The target is peptide deformylase, a bacterial enzyme.

Target sequence: MRGLVVLTIVKYPESVLREKAVPVEKMDKKLDVLINDMADSMYENDGVGLAAPQVGISKQVIVLDIGHGLRSLYNPEIIEKSDEEESMEEGCLSLPEILVHVSRPSRIVVRGRNEYDKLVQVEAEGLLARVLQHEIDHLNGLLIVDFASSVARSFLKSKLKKLEKNL

Starting nanobody sequence: QVQLQESGGGLVQPGGSLRLSCAASGFTSSILANRWYRQAPGEEREFVAFIETSTGDTNYADSVKGRFTISRDNGKNTLYLQMNSLKPEDTAVYFCVAVLSSFQLSWGQGTQVTVSS

Predicted starting complex, target first:
Amino acid sequence: MRGLVVLTIVKYPESVLREKAVPVEKMDKKLDVLINDMADSMYENDGVGLAAPQVGISKQVIVLDIGHGLRSLYNPEIIEKSDEEESMEEGCLSLPEILVHVSRPSRIVVRGRNEYDKLVQVEAEGLLARVLQHEIDHLNGLLIVDFASSVARSFLKSKLKKLEKNL
Amino acid sequence: QVQLQESGGGLVQPGGSLRLSCAASGFTSSILANRWYRQAPGEEREFVAFIETSTGDTNYADSVKGRFTISRDNGKNTLYLQMNSLKPEDTAVYFCVAVLSSFQLSWGQGTQVTVSS
Repeated sequence: MRGLVVLTIVKYPESVLREKAVPVEKMDKKLDVLINDMADSMYENDGVGLAAPQVGISKQVIVLDIGHGLRSLYNPEIIEKSDEEESMEEGCLSLPEILVHVSRPSRIVVRGRNEYDKLVQVEAEGLLARVLQHEIDHLNGLLIVDFASSVARSFLKSKLKKLEKNL
Repeated sequence: QVQLQESGGGLVQPGGSLRLSCAASGFTSSILANRWYRQAPGEEREFVAFIETSTGDTNYADSVKGRFTISRDNGKNTLYLQMNSLKPEDTAVYFCVAVLSSFQLSWGQGTQVTVSS
């Protein structure tokens, strides 16, 4: 009988957040457990998305739920991006109390495998597109602070220093 | 910090209608989407409806499709749930929820809806 598992959310500047995550080679019970544990951890933190590096696991696995139910993808790849971009404020469970304006393509197509090991393509716009890009960035070692303007970076400096000292 | 306050609940007869409101206040992150949840006594919270701010896309639980309509007045930061053809099984505390730009949820306090003759 599986109980609730809430994984520790890894915080900046932990090195796993900067790694390029390793592709999943096969769908197995270990991956299934990881997906479920990530989903539970996302919900317990009132989050809308989570990537495996954020729970200390350097694998290409993401989960999200923007309001349409849980989705999970492994080995996701953005295969199409719109030329049109939109700037929106973003936050991150791994960067407490930090918000950054991030410009991103407004529409994307993501290819990956779902929790049933089926190859799927997700056409996304709006919030879904934004969250997908945010979570896929984690798989490439990217954090929202990497997109901050020089002005925003000066305001973030003390907050980032504070997070570094809590290591 | 977004603060959410529901209103508009109450007692209504089967077949009746209610309109719930949820007012957002405070200096906050942007609201990217909203949800309504409900919880009957002794039950787990149940998804009811969703609306995304930027696209206007909506989604509903099967149990309420065709009877409930979620909407948002962006100018007033107010979320609505229009509930028509109410049934006794709709009796619950209704919660509004905001999806914040921090990618976290903020919950309201809840408002009671009772459908009884």

All structures and binding effects described here are computed predictions; nothing has been measured.

All told, the Ser54Phe/Ser101Asp variant is predicted to bind the target far more weakly. The starting design therefore remains the incumbent, the design each new candidate is compared with. Binder residues are numbered sequentially along the chain. Ser54, in CDR2, only grazes the target's Gly126 and Leu127. Ser101, in CDR3, does more: it hydrogen-bonds to the target's Glu89, rests against it, and shares a backbone-to-backbone hydrogen bond with Gly91. The model cannot place either new side chain reliably, so the new contacts stay unknown. A likely problem is charge, since Asp101 brings a negative group towards the negative Glu89. The two mutations are not separated.

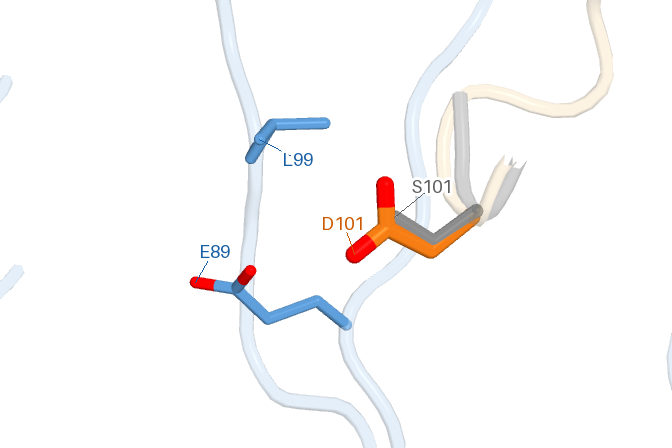
Close-up of Ser101Asp with target residues Glu89 and Leu99; the old side chain is gray, the new one orange and the target's residues blue. The close-ups each come from a single predicted structure, whose polar contacts are dashed; only those that persist from model to model count as bonds in the text.

Modeling suggests that, upon Arg35Gln/Leu105Asn, the binder gains affinity for the target. Both mutations are carried forward in a new incumbent. Arg35, in CDR1, hydrogen-bonds to the backbone of the target's Asp65 and Ile66 and lies against Gly67, whereas Gln35 makes only slight contact with Ile66 and Gly67. In CDR3, Asn105 keeps the backbone-to-backbone bond with Asp46 but loses leucine's packing there. On paper the interface shrinks, so the contacts do not explain the gain.

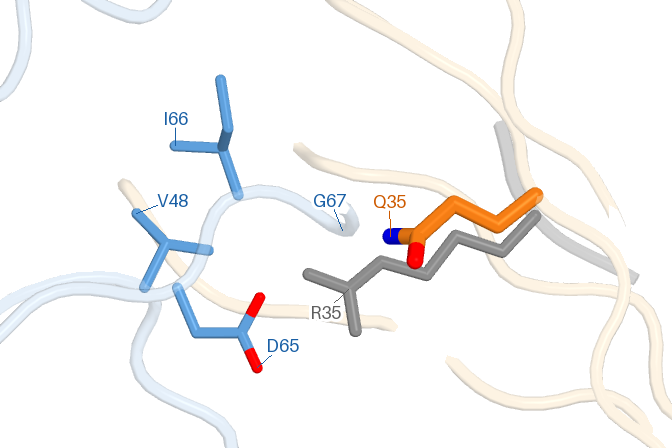
Close-up of Arg35Gln with target residues Val48, Asp65, Ile66 and Gly67.

Phe50Tyr/Asp57Asn/Asn59Met/Ser101Ile is evaluated for its effect on binding to the target, and the predicted call is strongly unfavorable. The incumbent stays. In CDR2, residue 50 shifts its packing from the target's His68 to Ile66, and Met59 still packs on His68 as Asn59 does. Asp57 sits near Glu125, a like-charge pairing; Asn57 removes the charge but hardly touches the target. In CDR3, Ile101 keeps the backbone bond with Gly91 and adds packing on Leu99, but loses serine's hydrogen bond to Glu89. That loss may matter, because an isoleucine side chain cannot hydrogen-bond. With four mutations together, the blame cannot be assigned.

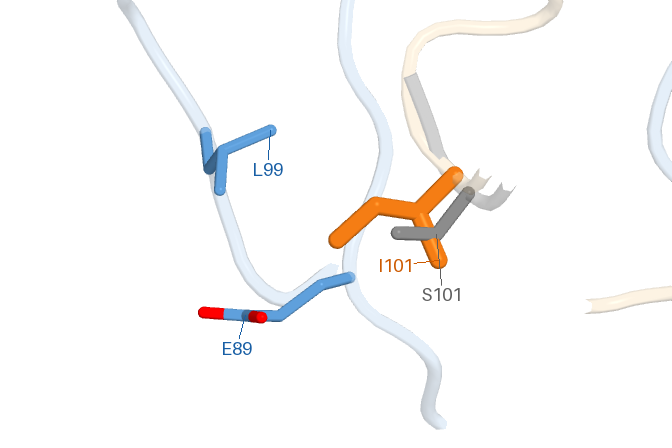
Close-up of Ser101Ile with target residues Glu89 and Leu99.

Basically, Asn34Asp/Gln35Arg/Asp57Ser/Asn105Leu pushes predicted binding downward, and the incumbent is kept. Arg35 recovers its hydrogen bonds to the backbone of the target's Asp65 and Ile66, and Leu105 packs on Asp46 and Val48 while keeping its backbone bond. Position 34, in CDR1, has no steady contact before or after. Ser57 has none either, though it relieves the like-charge pairing with Glu125. Binder Phe47 loses its packing on Gly67. Most listed contacts improve, so they do not account for the decline.

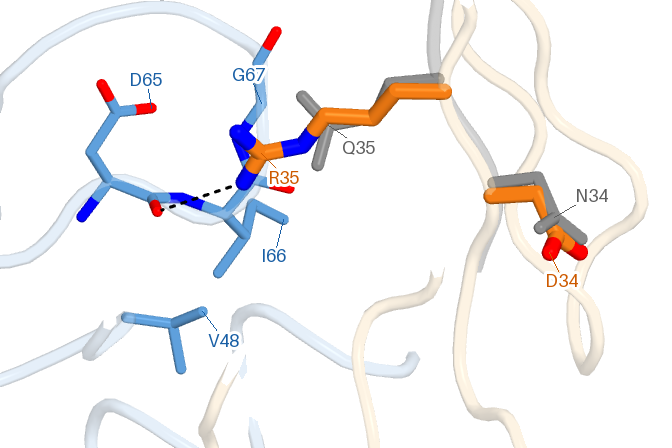
Close-up of Gln35Arg and Asn34Asp with target residues Val48, Asp65, Ile66 and Gly67.

Checked Gln35Arg/Phe103Leu in silico; it looks like a large binder downgrade, and the incumbent stands. Phe103, in CDR3, has a broad footprint: a backbone bond with the target's Val48, plus packing on Val48, Glu90, Arg130, Val131 and His134. Leu103 keeps the backbone bond but packs only on Val48 and His134. Arg35 lies against Gly67 without forming its hydrogen bonds, and Phe47 again loses Gly67. Leucine's smaller side chain may be part of the cost, though the pair is not separated here.

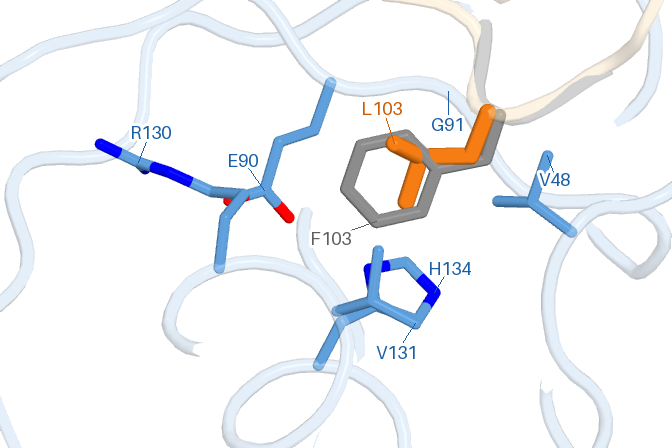
Close-up of Phe103Leu with target residues Val48, Glu90, Gly91, Arg130, Val131 and His134.

All told, the Phe103Leu/Asn105Leu variant is predicted to bind the target no differently, so the incumbent is unchanged. Leu103 gives up most of phenylalanine's footprint, keeping the Val48 backbone bond and packing on His134. Leu105 adds packing on Asp46 and Val48. Elsewhere in the binder, Trp107 gains a hydrogen bond to Asp46 while Ser101 loses its bond to Glu89. The extra hydrophobic contact from Leu105 plausibly offsets what the smaller Leu103 loses.

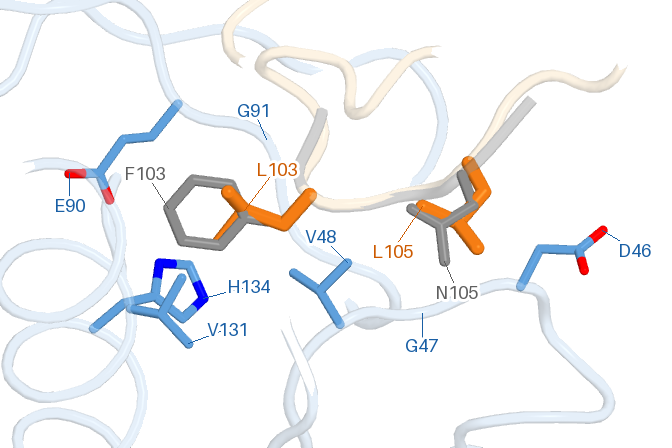
Close-up of Phe103Leu and Asn105Leu with target residues Asp46, Gly47, Val48, Glu90, Gly91, Val131 and His134.

Modeling suggests that, upon Glu52Tyr/Ser102Leu, the binder loses a great deal of affinity for the target. The incumbent remains. Glu52, in CDR2, packs on the target's Gly126 and Leu127 and hydrogen-bonds to the backbone of Leu127. Ser102, in CDR3, merely skims Gly91, Cys92 and Leu99. Neither replacement has a dependable modelled position. Crowding is a reasonable suspicion, as both new side chains are bulkier, but the two effects are not separated.

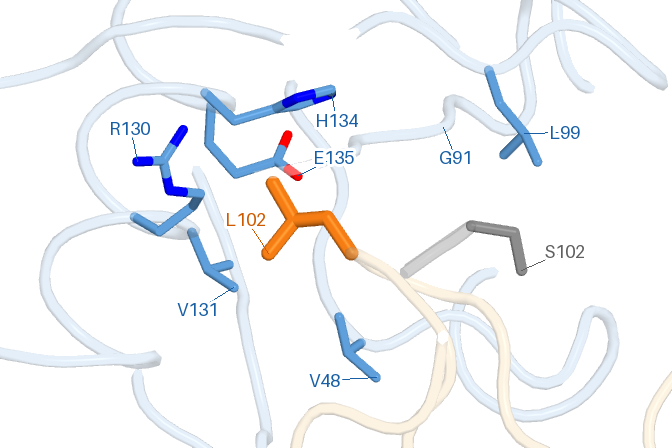
Close-up of Ser102Leu, the variant laid onto the earlier design's pose, with target residues Val48, Gly91, Leu99, Arg130, Val131, His134 and Glu135.

Ser29Ile/Val99Thr is evaluated for its effect on binding to the target, and the predicted call is favorable. Both mutations join the incumbent. Ser29, in CDR1, lies at the fringe of the target's Glu89 and Leu99; Ile29 packs on Leu99. In CDR3, Thr99 has the same light contacts as Val99, with Val48, Ile66 and Leu127. The new hydrophobic contact between Ile29 and Leu99 may help, but the share owed to Thr99 is unknown.

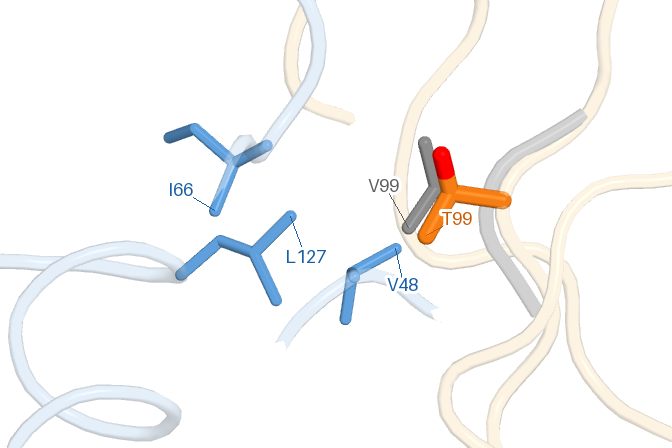
Close-up of Val99Thr with target residues Val48, Ile66 and Leu127.

Basically, Gln35Arg/Phe103Leu, now on the updated incumbent, pushes predicted binding sharply downward, and neither mutation is kept. Gln35 here hydrogen-bonds to the backbone of the target's Ile66; Arg35 loses that bond and only packs on Gly67. Leu103 no longer reaches Arg130 or Val131. Phe47 drops its contacts with Gly67 and His68, and Glu52 drops Gly126. There are gains too: Leu32 packs on Met88, Thr99 on Leu127, and Ser102 forms a backbone bond with Gly91. The lost Ile66 bond may contribute, but the pair remains unseparated.

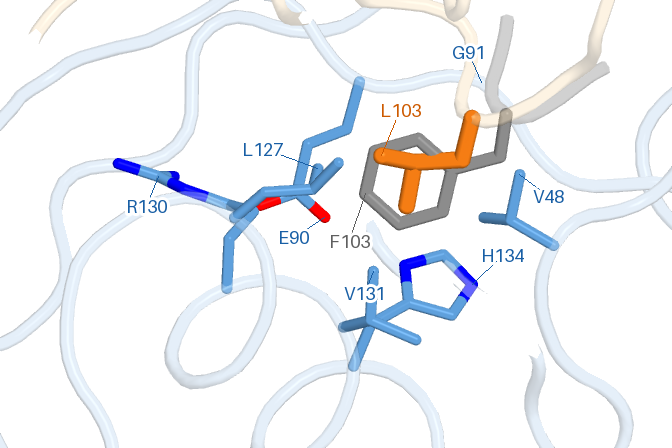
Close-up of Phe103Leu with target residues Val48, Glu90, Gly91, Leu127, Arg130, Val131 and His134.

Checked Ala33Ser/Ser102Pro in silico; it looks like a large binder downgrade, and the incumbent holds. Position 33, in CDR1, has only marginal contact with the target either way. Pro102 packs on Leu99, but contacts around it disappear: Ile29 leaves Leu99, Gln35 loses its bond to the Ile66 backbone, and Gln104 leaves Leu93. Proline's rigidity may disturb the CDR3 loop, though Ala33Ser changes alongside it.

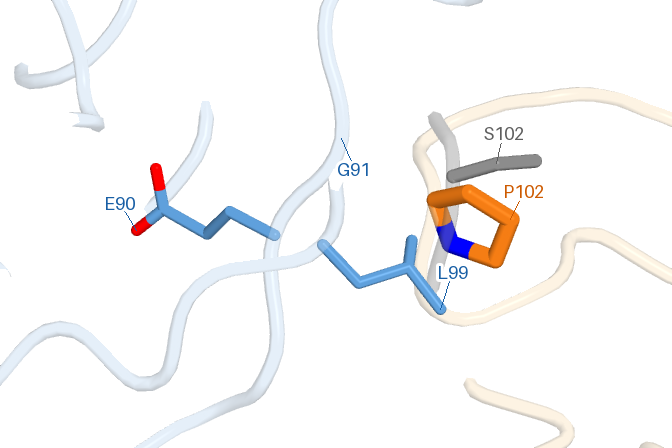
Close-up of Ser102Pro with target residues Glu90, Gly91 and Leu99.

All told, the Glu52Thr/Ser102His/Phe103Tyr/Asn105His variant is predicted to bind the target far more weakly. The incumbent stays. Before the change, Glu52 holds the Leu127 backbone, Phe103 covers its wide patch around Val48 and His134, and Asn105 pairs with Asp46 through the backbone. None of the four replacements is placed with confidence. Losing the carboxylate of Glu52 is one plausible cost, since threonine is shorter and uncharged, but four simultaneous mutations prevent a firm reading.

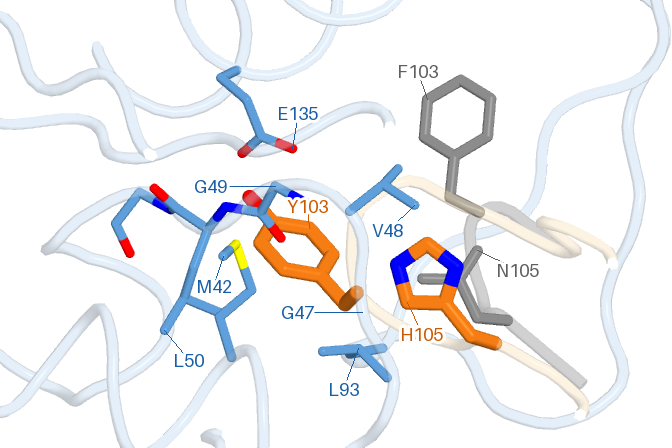
Close-up of Phe103Tyr and Asn105His, the variant laid onto the earlier design's pose, with target residues Met42, Gly47, Val48, Gly49, Leu50, Ala51, Leu93 and Glu135.

Modeling suggests that, upon Phe103Leu/Asn105Leu, the binder retains its affinity for the target, and the incumbent is unchanged. Leu103 packs on the target's Val48 and His134 only, while Leu105 packs on Asp46 and Val48. Leu32 gains Met88, Asn59 gains a hydrogen bond to the Gly67 backbone, and Trp107 gains one to Asp46. Against that, Gln35 loses its contacts with Ile66 and Gly67, and Phe47 loses Gly67. Gains and losses appear roughly to cancel.

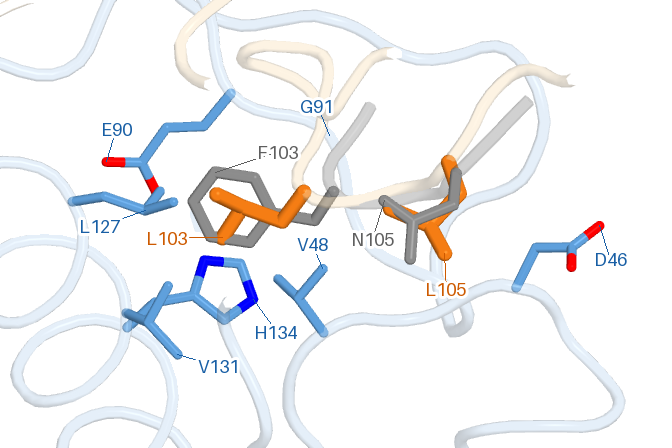
Close-up of Phe103Leu and Asn105Leu with target residues Asp46, Val48, Glu90, Gly91, Leu127, Val131 and His134.

Ala33Gly/Gln35Arg/Phe103Leu/Asn105Leu is evaluated for its effect on binding to the target, and the predicted call is favorable. All four mutations enter the incumbent, returning positions 35 and 105 to their starting residues. Arg35 hydrogen-bonds to the backbone of both Asp65 and Ile66, while Gly33 touches nothing steadily. Leu103 and Leu105 pack as in the previous candidate. Leu32 reaches Met88, Asn59 bonds to the Gly67 backbone, and Ser101 bonds to the Glu89 backbone; Phe47 loses Gly67 and His68, and Glu52 loses Gly126. Since the two leucines alone leave binding level, the improvement appears to need Gly33, Arg35 or both. Glycine's small size may give Arg35 room.

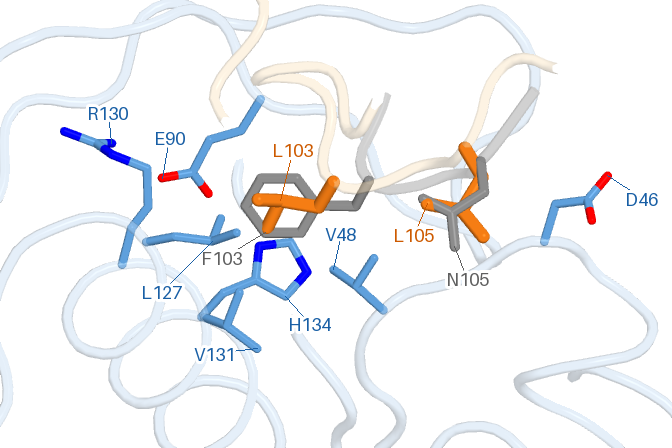
Close-up of Phe103Leu and Asn105Leu with target residues Asp46, Val48, Glu90, Leu127, Arg130, Val131 and His134.

Basically, Ser101Ala/Ser102Trp pushes predicted binding sharply downward, and the incumbent stays. Ser101 packs on the target's Met88 and hydrogen-bonds to the Glu89 backbone; Ala101 barely meets Glu89 and Glu90. Trp102 packs on Gly91 and Leu99 but gives up the backbone bond with Gly91. Gln104 gains contacts with Asn45 and Asp46, evidently not enough to compensate. Alanine's inability to hydrogen-bond through its side chain is a likely factor, although Trp102 may be equally responsible.

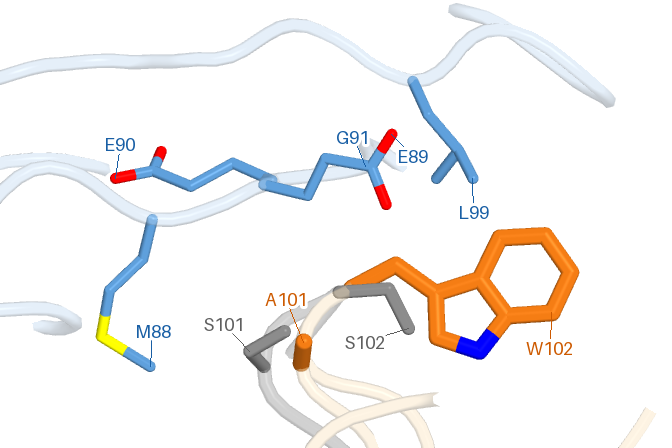
Close-up of Ser102Trp and Ser101Ala with target residues Met88, Glu89, Glu90, Gly91 and Leu99.

Checked Ser102Asn/Leu103Gly in silico; it looks like a large binder downgrade, and the incumbent is retained. Asn102 loses the backbone bond with the target's Gly91 and has only faint contacts nearby. Gly103 keeps its backbone bond with Val48 but no longer packs on Val48 or His134. Having no side chain, glycine probably leaves that hydrophobic patch uncovered, though Asn102 may also contribute.

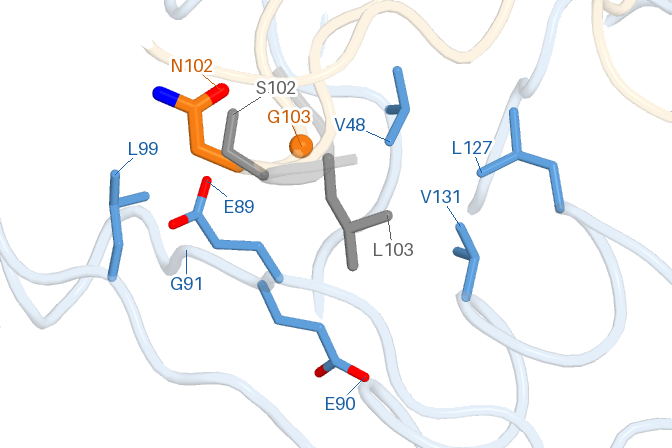
Close-up of Leu103Gly and Ser102Asn with target residues Val48, Glu89, Glu90, Gly91, Leu99, Leu127 and Val131.

All told, the Thr28Tyr/Ile29Val/Asn59Phe/Leu103Phe variant is predicted to bind the target far more weakly, leaving the incumbent in place. Phe103 regains packing on Glu90, Arg130 and Val131. Tyr28 and Val29, in CDR1, add no firm contact. Phe59 still packs on His68 but loses asparagine's hydrogen bond to the Gly67 backbone, which its hydrocarbon side chain cannot replace. That may contribute, but no single mutation is isolated.

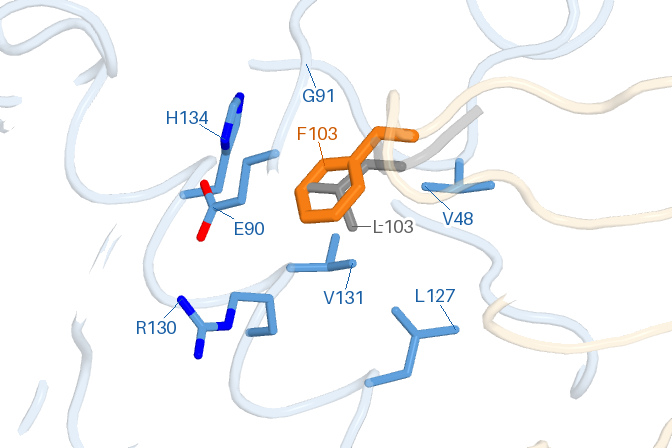
Close-up of Leu103Phe with target residues Val48, Glu90, Gly91, Leu127, Arg130, Val131 and His134.

Modeling suggests that, upon Ser101Tyr/Leu105Gln, the binder loses a great deal of affinity for the target, and the incumbent is unchanged. Ser101 packs on Met88 and bonds to the Glu89 backbone, while Leu105 packs on Asp46 and Val48 beside its backbone bond. Neither new side chain settles into a trustworthy position. Tyrosine is much larger than serine, so crowding is possible, but the mutations are not separated.

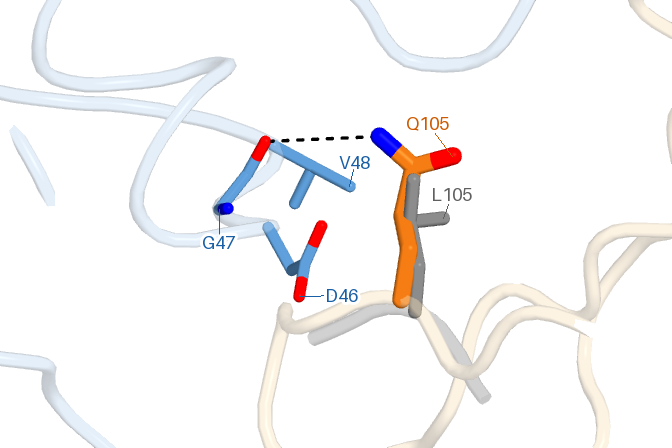
Close-up of Leu105Gln with target residues Asp46, Gly47 and Val48.

The overall best is the Ala33Gly/Gln35Arg/Phe103Leu/Asn105Leu candidate, predicted to bind far more strongly than the starting design. It differs from the start by Ser29Ile, Ala33Gly, Val99Thr and Phe103Leu.

Final nanobody sequence: QVQLQESGGGLVQPGGSLRLSCAASGFTISILGNRWYRQAPGEEREFVAFIETSTGDTNYADSVKGRFTISRDNGKNTLYLQMNSLKPEDTAVYFCVATLSSLQLSWGQGTQVTVSS

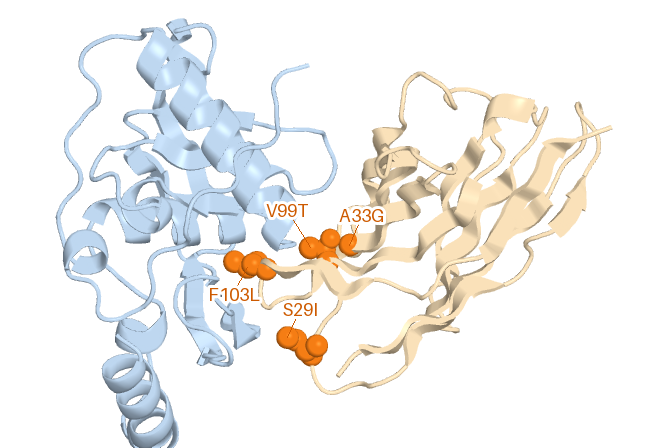
The whole final complex, with the target pale blue, the binder pale orange, and the side chains that differ from the start shown as orange spheres.

For this target, the predictions favor a CDR3 that runs along Asp46, Val48 and Gly91 through backbone bonds, with compact side chains at its tip. Serine is favored at 101 and 102: every candidate replacing either one fares far worse, though always with another mutation present. Position 103 wants a hydrophobic side chain on Val48 and His134. Leucine or phenylalanine can serve, depending on the partners, while glycine appears in a much weaker candidate. Position 105 accepts leucine or asparagine; glutamine and histidine appear only in poor combinations.

In CDR2, the predictions favor keeping Glu52 for the Leu127 backbone and Asn59 for Gly67 and His68, with the same caution about combined mutations. In CDR1, arginine at 35 can hold the Asp65 and Ile66 backbones, but its value depends on context, and it does best beside Gly33 and the two leucines. Ile29 and Thr99 help as a pair, with their separate shares unknown. What to avoid, on this evidence, is bulk at 101 or 102, and added negative charge near Glu89 and Glu90.